The target is human UPF0696 protein C11orf68: EDGFTAEHLAAEAMAADMDPWLVFDARTTPATELDAWLAKYPPSQVTRYGDPGSPNSEPVGWIAVYGQGYSPNSGDVQGLQAAWEALQTSGRPITPGTLRQLAITHHVLSGKWLMHLAPGFKLDHAWAGIARAVVEGQLQVAKVSPRAKEGGRQVICVYTDDFTDRLGVLEADSAIRAAGIKCLLTYKPDVYTYLGIYRANRWHLCPTLYESRFQLGGSARGSRVLDRANNVELT

The starting design is an 85-residue minibinder: SPEEIREEIEELLEKAEELLEEAEKLFKEGVDPRKAKELLMEVFKLLWEALRLAEKLGNRELLERAYELIRRAWELLLKLRELFK

Here is the predicted structure of the unmutated complex.
């Protein structure tokens, strides 16, 4: 159920990409308008399907903030998928190195830090901190899921450009911690998402590349980061 | 019983394939991409339950069937996502 629950959530997340998004775009909107926007659309109150009494009357798939430097580039996703299909029928072994090489070859290098929080003040406060970090330029782009009707946990995704750039990924972790985030963070490259590879998969791949755990007083960066593929602490 | 579990997995896989074929048809026709999306969400729900049961049973053939249907469903979901961009 654990791995299968994650796959179900991942498919729902992909389906949410297909609905309208609520976006604060720092490239076209002055930073002074951010606080009002955050107050109007707290993620704990924006509903997935536009429930009565919510600030949105229509479905919302994601709430997002784009930084000044955000330059969307998904890479060659079509080529990635075609190569993946060919690889699966080739009989060649499928390993984490295989996925890394596919991602590099097709320039599908983005990834994201994920955090899961229950609806309420804590979620809204965390999102506001992340959103400010994006607008201020410490992070590039982030999104948060809207409230589901049952009020289950919501997810904040904080994107990075290149999962193979370990330093860049660690810098994003530090910026998240500087925004006051203390919960567990997990990092997943987008290549795994685009190929539909989740925790329970037939190749026994681990789509979570890194875990970050808040740590007071131990490290200058404020967290311990574990490389899940090699079971090695990076910090 | 193991036979009852196997029969349940087969029923889940059969229904998932029926819905997937319907979603694939709707996508090809371009008529109702929201319905295709809804069908795909149900397909994934059925396939994950089938996977869970097939893993519990240890049945390699049923696992492979489920994984192939999941691959087809995910491919269609990605194609559908491109329409909404």
């Amino acid at each position: 159920e654990d791995g299968f629950t994650a796959e179900h959530l991942a498919a729902e997340a992909m389906a949410a990409d297909m609905d309208p998004w609520l976006v604060f775009d720092a490239r076209t909107t002055p930073a002074t308008e951010l606080d009002a926007w955050l107050a109007k659309y707290p993620p704990s109150q924006v509903t997935r399907y536009g429930d009565p009494g919510s600030p949105n009357s229509e479905p919302v798939g994601w709430i997002a903030v784009y930084g000044q430097g955000y330059s969307p580039n998904s890479g060659d996703v079509q080529g990635l998928q075609a190569a993946w299909e060919a690889l699966q029928t080739s009989g060649r072994p499928i390993t984490p190195g295989t996925l890394r090489q596919l991602a590099i070859t097709h320039h599908v290098l983005s990834g994201k830090w994920l955090m899961h929080l229950a609806p309420g003040f804590k979620l809204d406060h965390a999102w506001a901190g992340i959103a400010r970090a994006v607008v201020e330029g410490q992070l590039q782009v982030a999104k948060v899921s809207p409230r589901a009707k049952e009020g289950g946990r919501q997810v904040i995704c904080v994107y990075t450009d290149d999962f193979t750039d370990r330093l860049g990924v660690l810098e994003a972790d530090s910026a998240i911690r500087a925004a006051g985030i203390k919960c567990l963070l997990t990092y997943k490259p987008d290549v795994y998402t685009y190929l539909g590879i989740y925790r329970a998969n037939r190749w026994h791949l681990c789509p979570t590349l890194y875990e970050s755990r808040f740590q007071l007083g131990g490290s200058a960066r404020g967290s311990r980061v574990l490389d899940r593929a090699n079971n090695v602490e990076l910090t | 019983s193991p036979e009852e579990i196997r029969e349940e997995i087969e029923e889940l896989l059969e229904k998932a394939e029926e819905l997937l074929e319907e979603a694939e048809k709707l996508f090809k026709e371009g008529v109702d991409p929201r319905k295709a999306k809804e069908l795909l969400m149900e397909v994934f729900k059925l396939l994950w339950e089938a996977l869970r049961l097939a893993e519990k049973l240890g049945n390699r053939e049923l696992l492979e069937r489920a994984y192939e249907l999941i691959r087809r469903a995910w491919e269609l979901l990605l194609k559908l996502r491109e329409l909404f961009k």

The site centres on a target helix bearing Glu7, His8, Ala11, Met14, Ala15 and Met18, with Phe4 and Asp19 in adjoining loops. It extends to the helix carrying Glu85 and the stretch from Tyr194 to Arg202. The binder meets this surface with its second and third helices. All structures and outcomes here are computed, so the verdicts reflect predictions about the interface rather than measured affinities. Each candidate is made from, and compared with, the template, meaning the best design so far.

## Candidate 1

What does L78I+F84N do in the binder's third helix? The pair is predicted to be neutral, and the template stays. Ile78 keeps leucine's contacts with target Met14 and Tyr194 and adds Gln81, while Asn84 lies against target Met18 as phenylalanine did. Binder Arg81 gains a hydrogen bond to target Tyr194, but binder Arg34 loses its salt bridge to Asp19, so the changes may cancel.

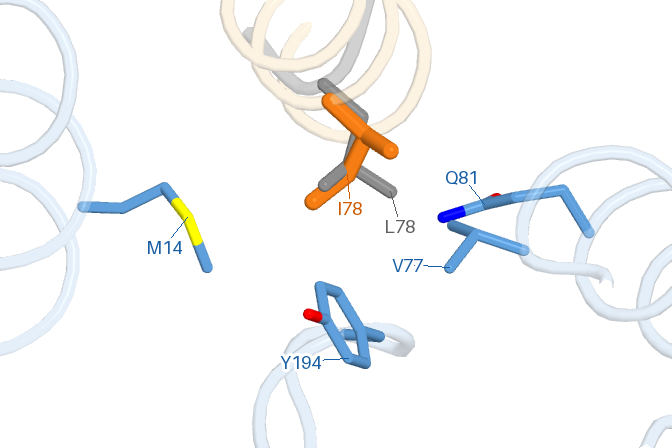
L78I is shown with the old side chain in gray, the new one in orange, and target Met14, Val77, Gln81 and Tyr194 in blue. Dashes in these pictures mark polar contacts in a single prediction; the text counts only contacts that most of the models share.

## Candidate 2

How does E38R+F84L fare? It is predicted to be tolerated, without enough difference to replace the template. Binder position 38, in the second helix, has no lasting target contact with either charge. Leu84 takes over the contact with target Met18, suggesting that a ring is unnecessary there.

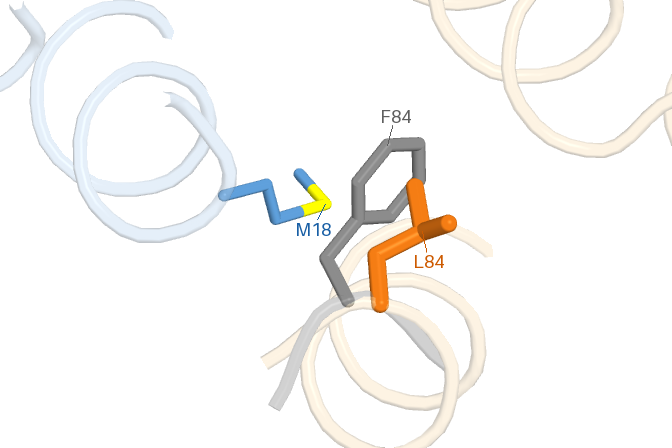
F84L is shown beside target Met18.

## Candidate 3

What about E38L+F84L? This is a slightly better predicted binder and becomes the template. Leu84 again meets target Met18, and Leu38, like glutamate, makes no steady target contact. Only position 38 separates this candidate from the previous one, but the contacts do not explain its edge.

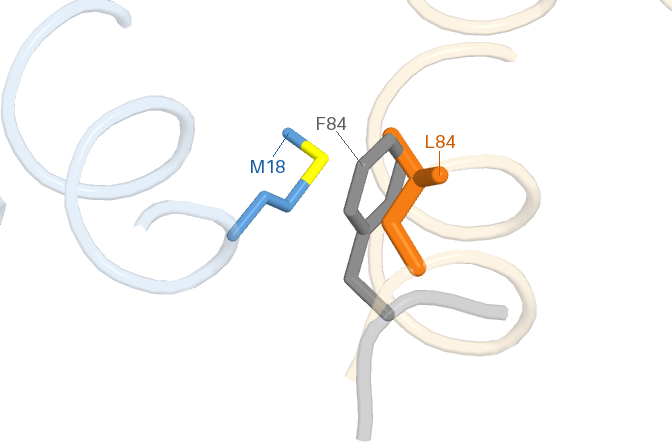
F84L appears next to target Met18.

## Candidate 4

What follows from L38E+F44M in the second helix? The pair is predicted to be slightly damaging and is dropped. Met44 rests on target Ala11 just as phenylalanine did, and binder position 38 remains outside the interface. The contacts offer no clear cause for the small decline.

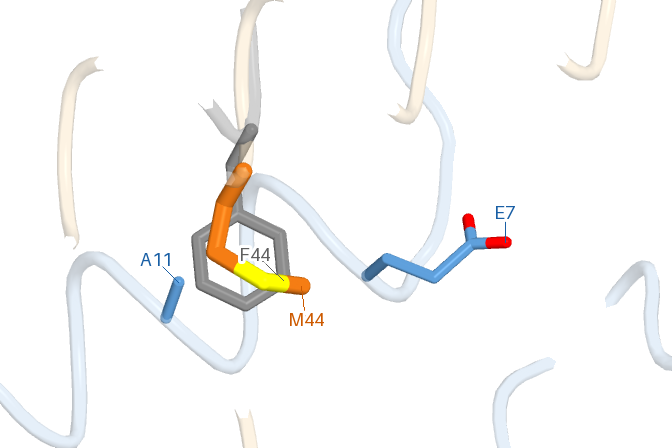
F44M is shown with target Glu7 and Ala11.

## Candidate 5

How does L38E+L51I compare? It is predicted to be neutral, leaving the template unchanged. In the second helix, Ile51 gives up leucine's contact with target Phe4, and Glu38 has no steady partner. Binder Trp48 gains a hydrogen bond to target His8, perhaps offsetting this loss and that of the salt bridge from binder Glu64 to target Arg202.

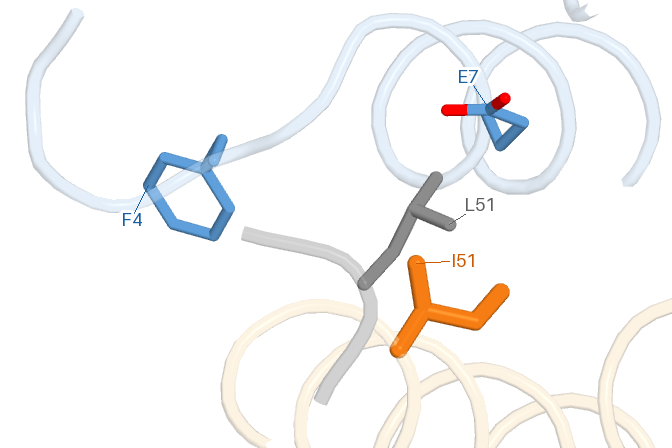
L51I is shown with target Phe4 and Glu7.

## Candidate 6

What happens with R71K in the third helix? The result is a poorer predicted binder and is set aside. Lysine preserves arginine's salt bridge to target Glu85, but binder Trp74 loses contact with target Ala10 and Leu195, and binder Leu77 with Ala11. Although other contacts form, keeping the charge seems insufficient to preserve the nearby packing.

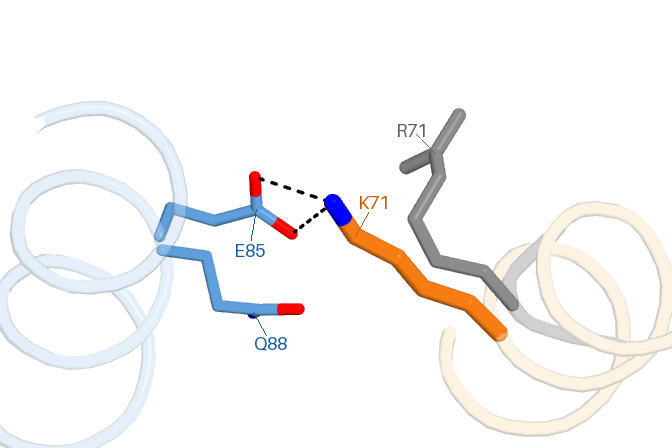
R71K is shown with target Glu85 and Gln88.

## Candidate 7

What is the effect of M41F? It is predicted to be severely damaging, so methionine stays. From the second helix, Met41 fits against target Ala11, Glu12 and Ala15. With phenylalanine, the binder cannot be placed reliably on the target. A plausible reason is that a rigid ring crowds a spot where a flexible chain fits.

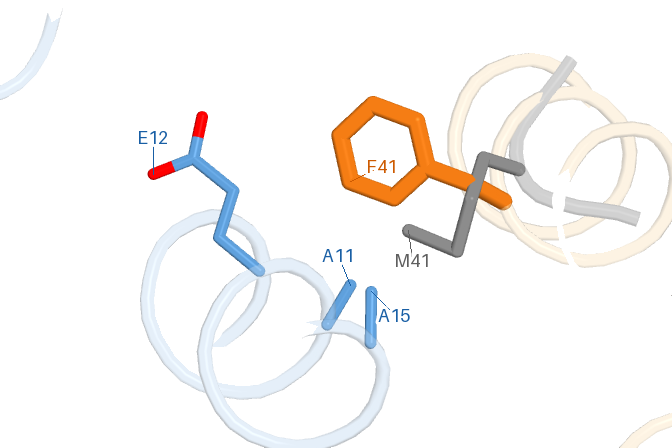
M41F is shown with target Ala11, Glu12 and Ala15.

## Candidate 8

Where does L38E+F44L lead? It is predicted to be slightly advantageous and becomes the template, restoring the original Glu38, still outside the interface. Leu44 only grazes target Ala11, where phenylalanine rested, while binder Trp48 now reaches that alanine. The smaller side chain may let the tryptophan settle, although F44L is not tested alone.

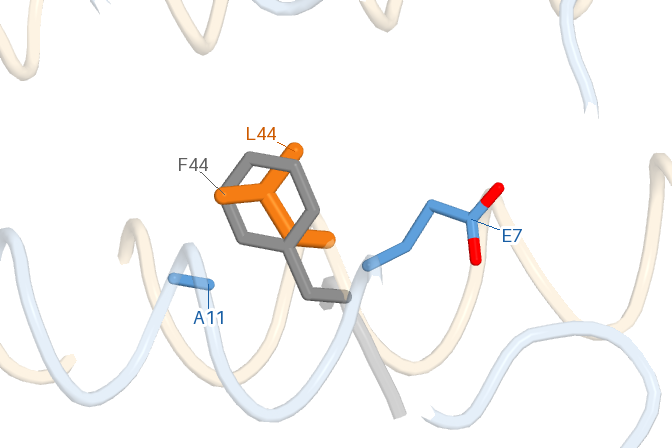
F44L is shown with target Glu7 and Ala11.

## Candidate 9

What comes of M41W+E64D+R71Q+W74Y+E75Y? This is a much poorer predicted binder and is discarded. The binder shifts on the target. Trp41 keeps only Ala15 of methionine's target partners, Asp64 loses the salt bridge to target Arg202, and Gln71 leaves target Glu85 for Glu7.

Tyr74 retains tryptophan's packing and hydrogen bonds to target Tyr198, while Tyr75 replaces a repulsion from target Glu85 with hydrogen bonds and packing. However, binder Arg34 and Lys37 both lose their salt bridges to target Asp19. Given M41F, bulk at position 41 is a suspect, but no mutation is isolated.

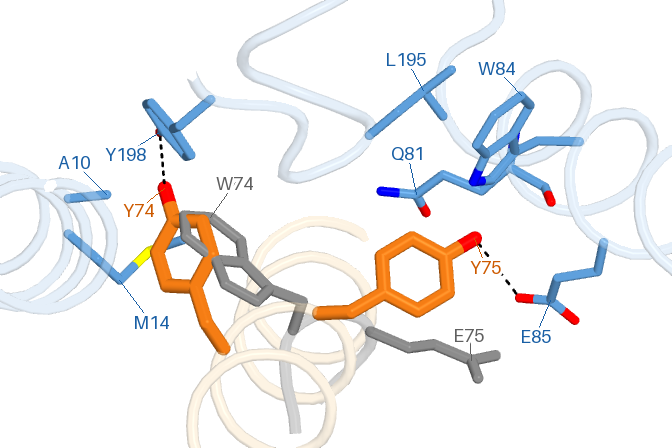
W74Y+E75Y is shown with target Ala10, Met14, Gln81, Trp84, Glu85, Leu195 and Tyr198.

## Candidate 10

How does the second helix take L44F+W48M? The pair is predicted to be damaging and is not kept. Phe44 regains fuller contact with target Ala11. Met48 holds on to target Phe4, Glu7 and His8 but, unlike tryptophan, misses Ala11, and binder Trp74 loses target Tyr198. The broad indole ring may cover this patch better, though either mutation could contribute.

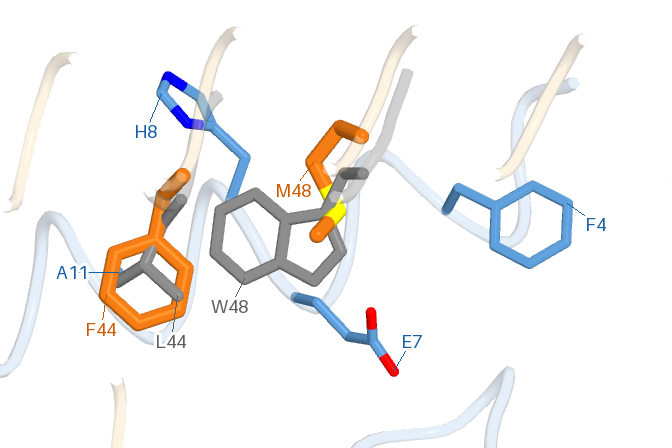
L44F+W48M is shown with target Phe4, Glu7, His8 and Ala11.

## Candidate 11

And what of L44F+L51M? It is a poorer predicted binder, so the template stands. Phe44 again sits more fully on target Ala11, and Met51 meets target Phe4 as leucine did, although binder Arg52 loses Phe4. With other contacts gained, the cause is unclear. This candidate and the previous one share L44F, which cautions against blaming the methionines alone.

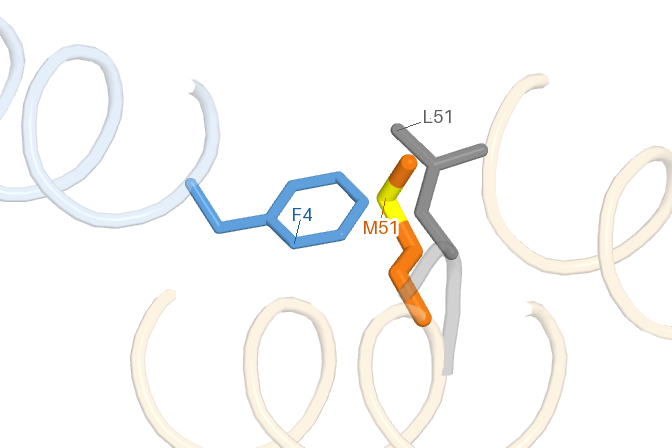
L51M is shown beside target Phe4.

## Candidate 12

What does K37R+R71Y+R81I produce? It is predicted to be strongly damaging and is dropped. No dependable arrangement of the complex emerges. In the template, Lys37, Arg71 and Arg81 form salt bridges to target Asp19, Glu85 and Asp17, respectively, and Arg81 also lies along target Met14 and Met18. Removing two positive charges facing acidic residues may be costly, but the individual effects cannot be separated.

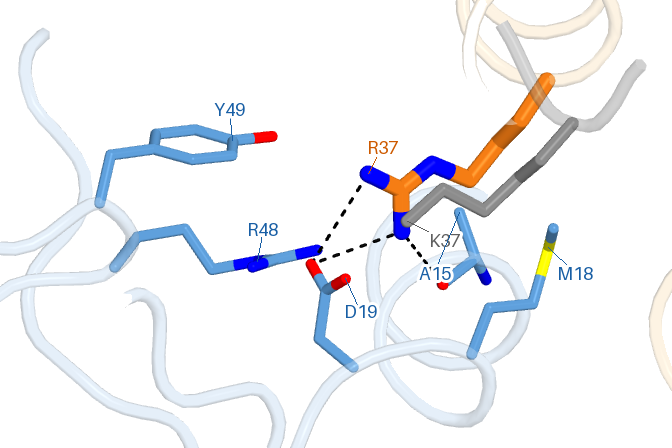
K37R is shown with target Ala15, Met18, Asp19, Arg48 and Tyr49.

## Candidate 13

How does K37R+L44F+Y67W+E75Q+K79M perform? It is predicted to be advantageous, and all five mutations enter the template. Arg37 keeps the salt bridge to target Asp19 and adds a hydrogen bond to the backbone of Ala15. Phe44 rests more fully on target Ala11, and Trp67 takes tyrosine's place against target Arg202.

Further along the third helix, Gln75 removes a negative charge near target Glu85 and forms a hydrogen bond through its own backbone to target Gln81. Met79 brushes Gln81, whereas lysine had no steady partner. Less repulsion and added hydrogen bonding may explain the gain, which belongs to the group.

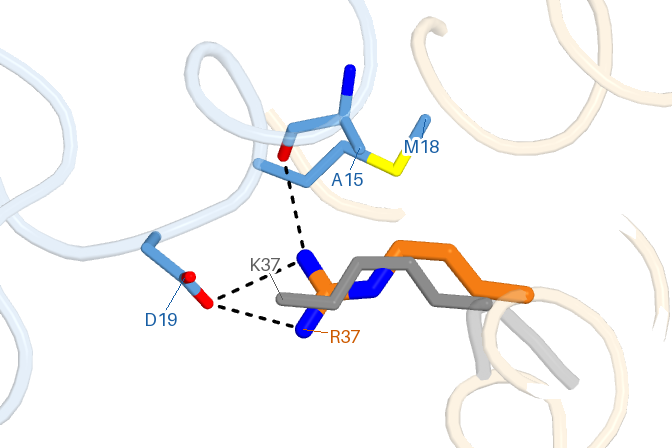
K37R is shown with target Ala15, Met18 and Asp19.

## Candidate 14

What results from L51F+M79K? This is a far poorer predicted binder and is not adopted. Phe51 loses leucine's contact with target Phe4, and Lys79 loses the light touch on target Gln81. Binder Trp48 also leaves Phe4, and binder Arg71 loses its salt bridge to target Glu85. The larger ring may disturb the fit around Phe4, though M79K could share responsibility.

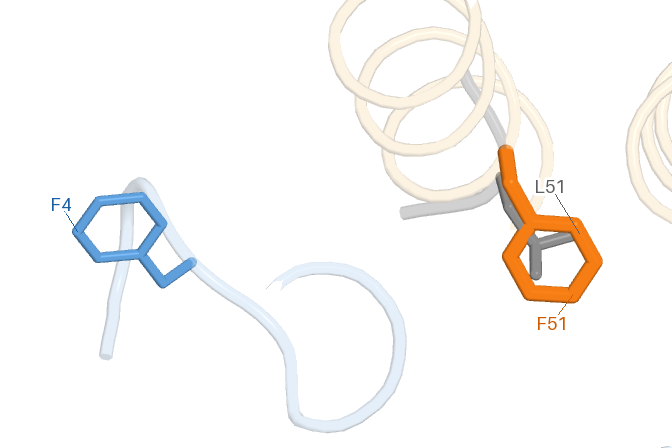
L51F is shown beside target Phe4.

## Candidate 15

How does the third helix respond to M79K+L80F? The pair is predicted to be severely damaging, and the template stays. Phe80 only skims target Met18, which leucine lay against, and Lys79 again misses target Gln81. Binder Met41 loses target Ala15, and binder Glu64 its salt bridge to Arg202. The ring may fit poorly, but M79K is common to this decline and the previous one.

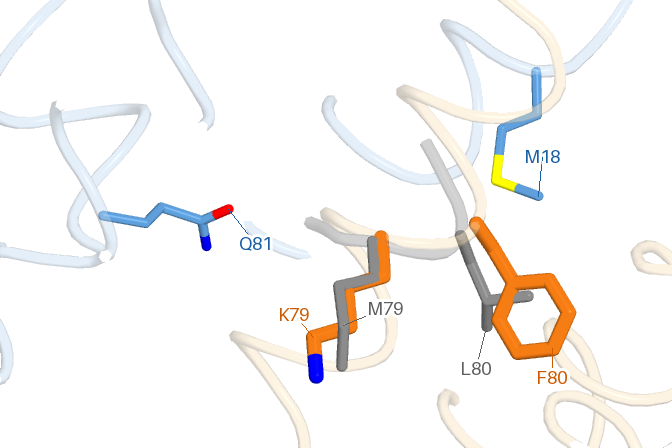
M79K+L80F is shown with target Met18 and Gln81.

## Candidate 16

What does E64D+I70V+M79R bring? It is a better predicted binder and becomes the template. The shorter Asp64 loses the salt bridge to target Arg202, Val70 makes a faint new contact with target Tyr198, and Arg79 gives up the touch on target Gln81. Elsewhere, binder Lys45 and Trp48 gain packing and a hydrogen bond, respectively, with target His8, while binder Trp67 trades Arg202 for Phe4. These adjustments may matter, since the mutated residues' own contacts explain little.

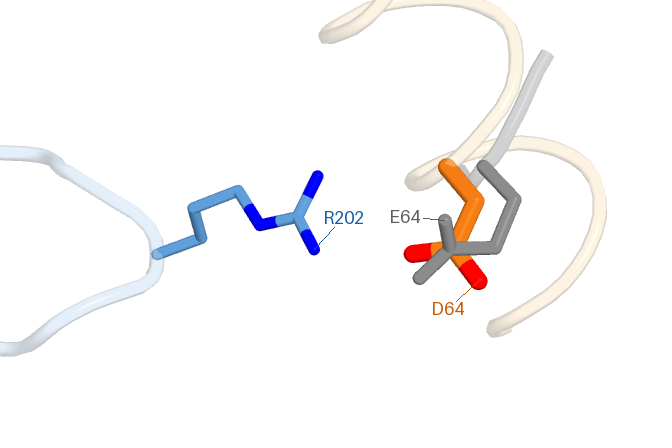
E64D is shown with target Arg202.

## Candidate 17

What happens with K45L+R71Q+L78V? The set is predicted to be advantageous and is carried forward. Gln71 exchanges the salt bridge to target Glu85 for hydrogen bonds to target Trp84 and the backbones of Leu195 and Gly196, and it lies against Trp203. Leu45 keeps lysine's contact with target His8. The smaller Val78 retains target Gln81 and Tyr194 but releases Met14 and Val77.

An amide can both donate and accept hydrogen bonds, which may suit this niche. Yet R71Q also occurs in candidate 9, with different partners and a much poorer prediction, so any benefit may depend on its surroundings.

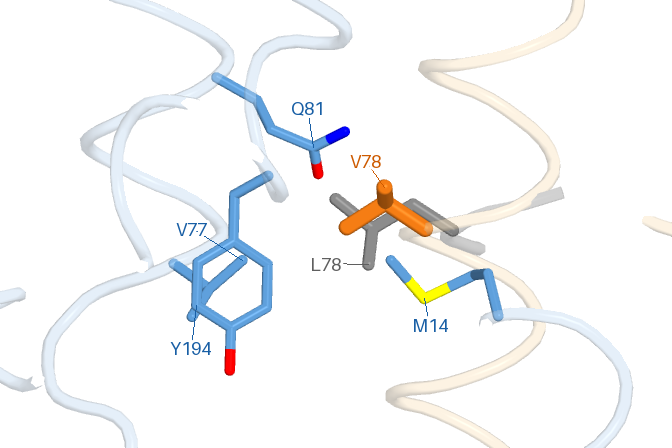
L78V is shown with target Met14, Val77, Gln81 and Tyr194.

## The resulting design

Candidate 17 is the best overall, a far better predicted binder than the start, with a confidently modelled interface. It carries K37R+K45L+E64D+Y67W+I70V+R71Q+E75Q+L78V+K79R+F84L, and in its model Asp64 does form a salt bridge to target Arg202.

Its sequence is: SPEEIREEIEELLEKAEELLEEAEKLFKEGVDPRKARELLMEVFLLLWEALRLAEKLGNRELLDRAWELVQRAWQLLVRLRELLK

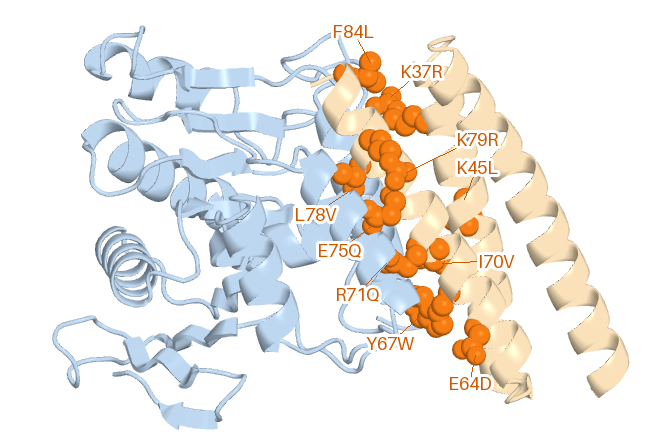
The whole final complex is shown with the target in pale blue, the binder in pale orange, and side chains that differ from the start as orange spheres.

## What the target wants

The predictions favor a closely fitted hydrophobic face along the target helix. On the binder, that means flexible Met41 over target Ala11 and Ala15, phenylalanine or leucine at 44, broad Trp48 across target Phe4, Glu7 and His8, and Trp74 between target Met14 and Tyr198. Binder leucines 77, 80 and 84 gather around target Met18, while binder Leu51 and Trp67 meet Phe4.

Around that face, they favor complementary charges: binder Arg34 and Arg37 for target Asp19, binder Arg81 for target Asp17, and an acidic residue at 64 for target Arg202. The best design places neutral glutamines at 71 and 75, hydrogen bonding to target Trp84, Gln81 and the backbone around Leu195.

The clearest mutations to avoid are M41F and R71K, each predicted to be damaging alone. The predictions also disfavor combinations that put tryptophan at 41, shrink Trp48, remove Arg71 and Arg81 together, or pair Lys79 with phenylalanine at 51 or 80. Those warnings are less certain for any one residue, because the mutations arrive together.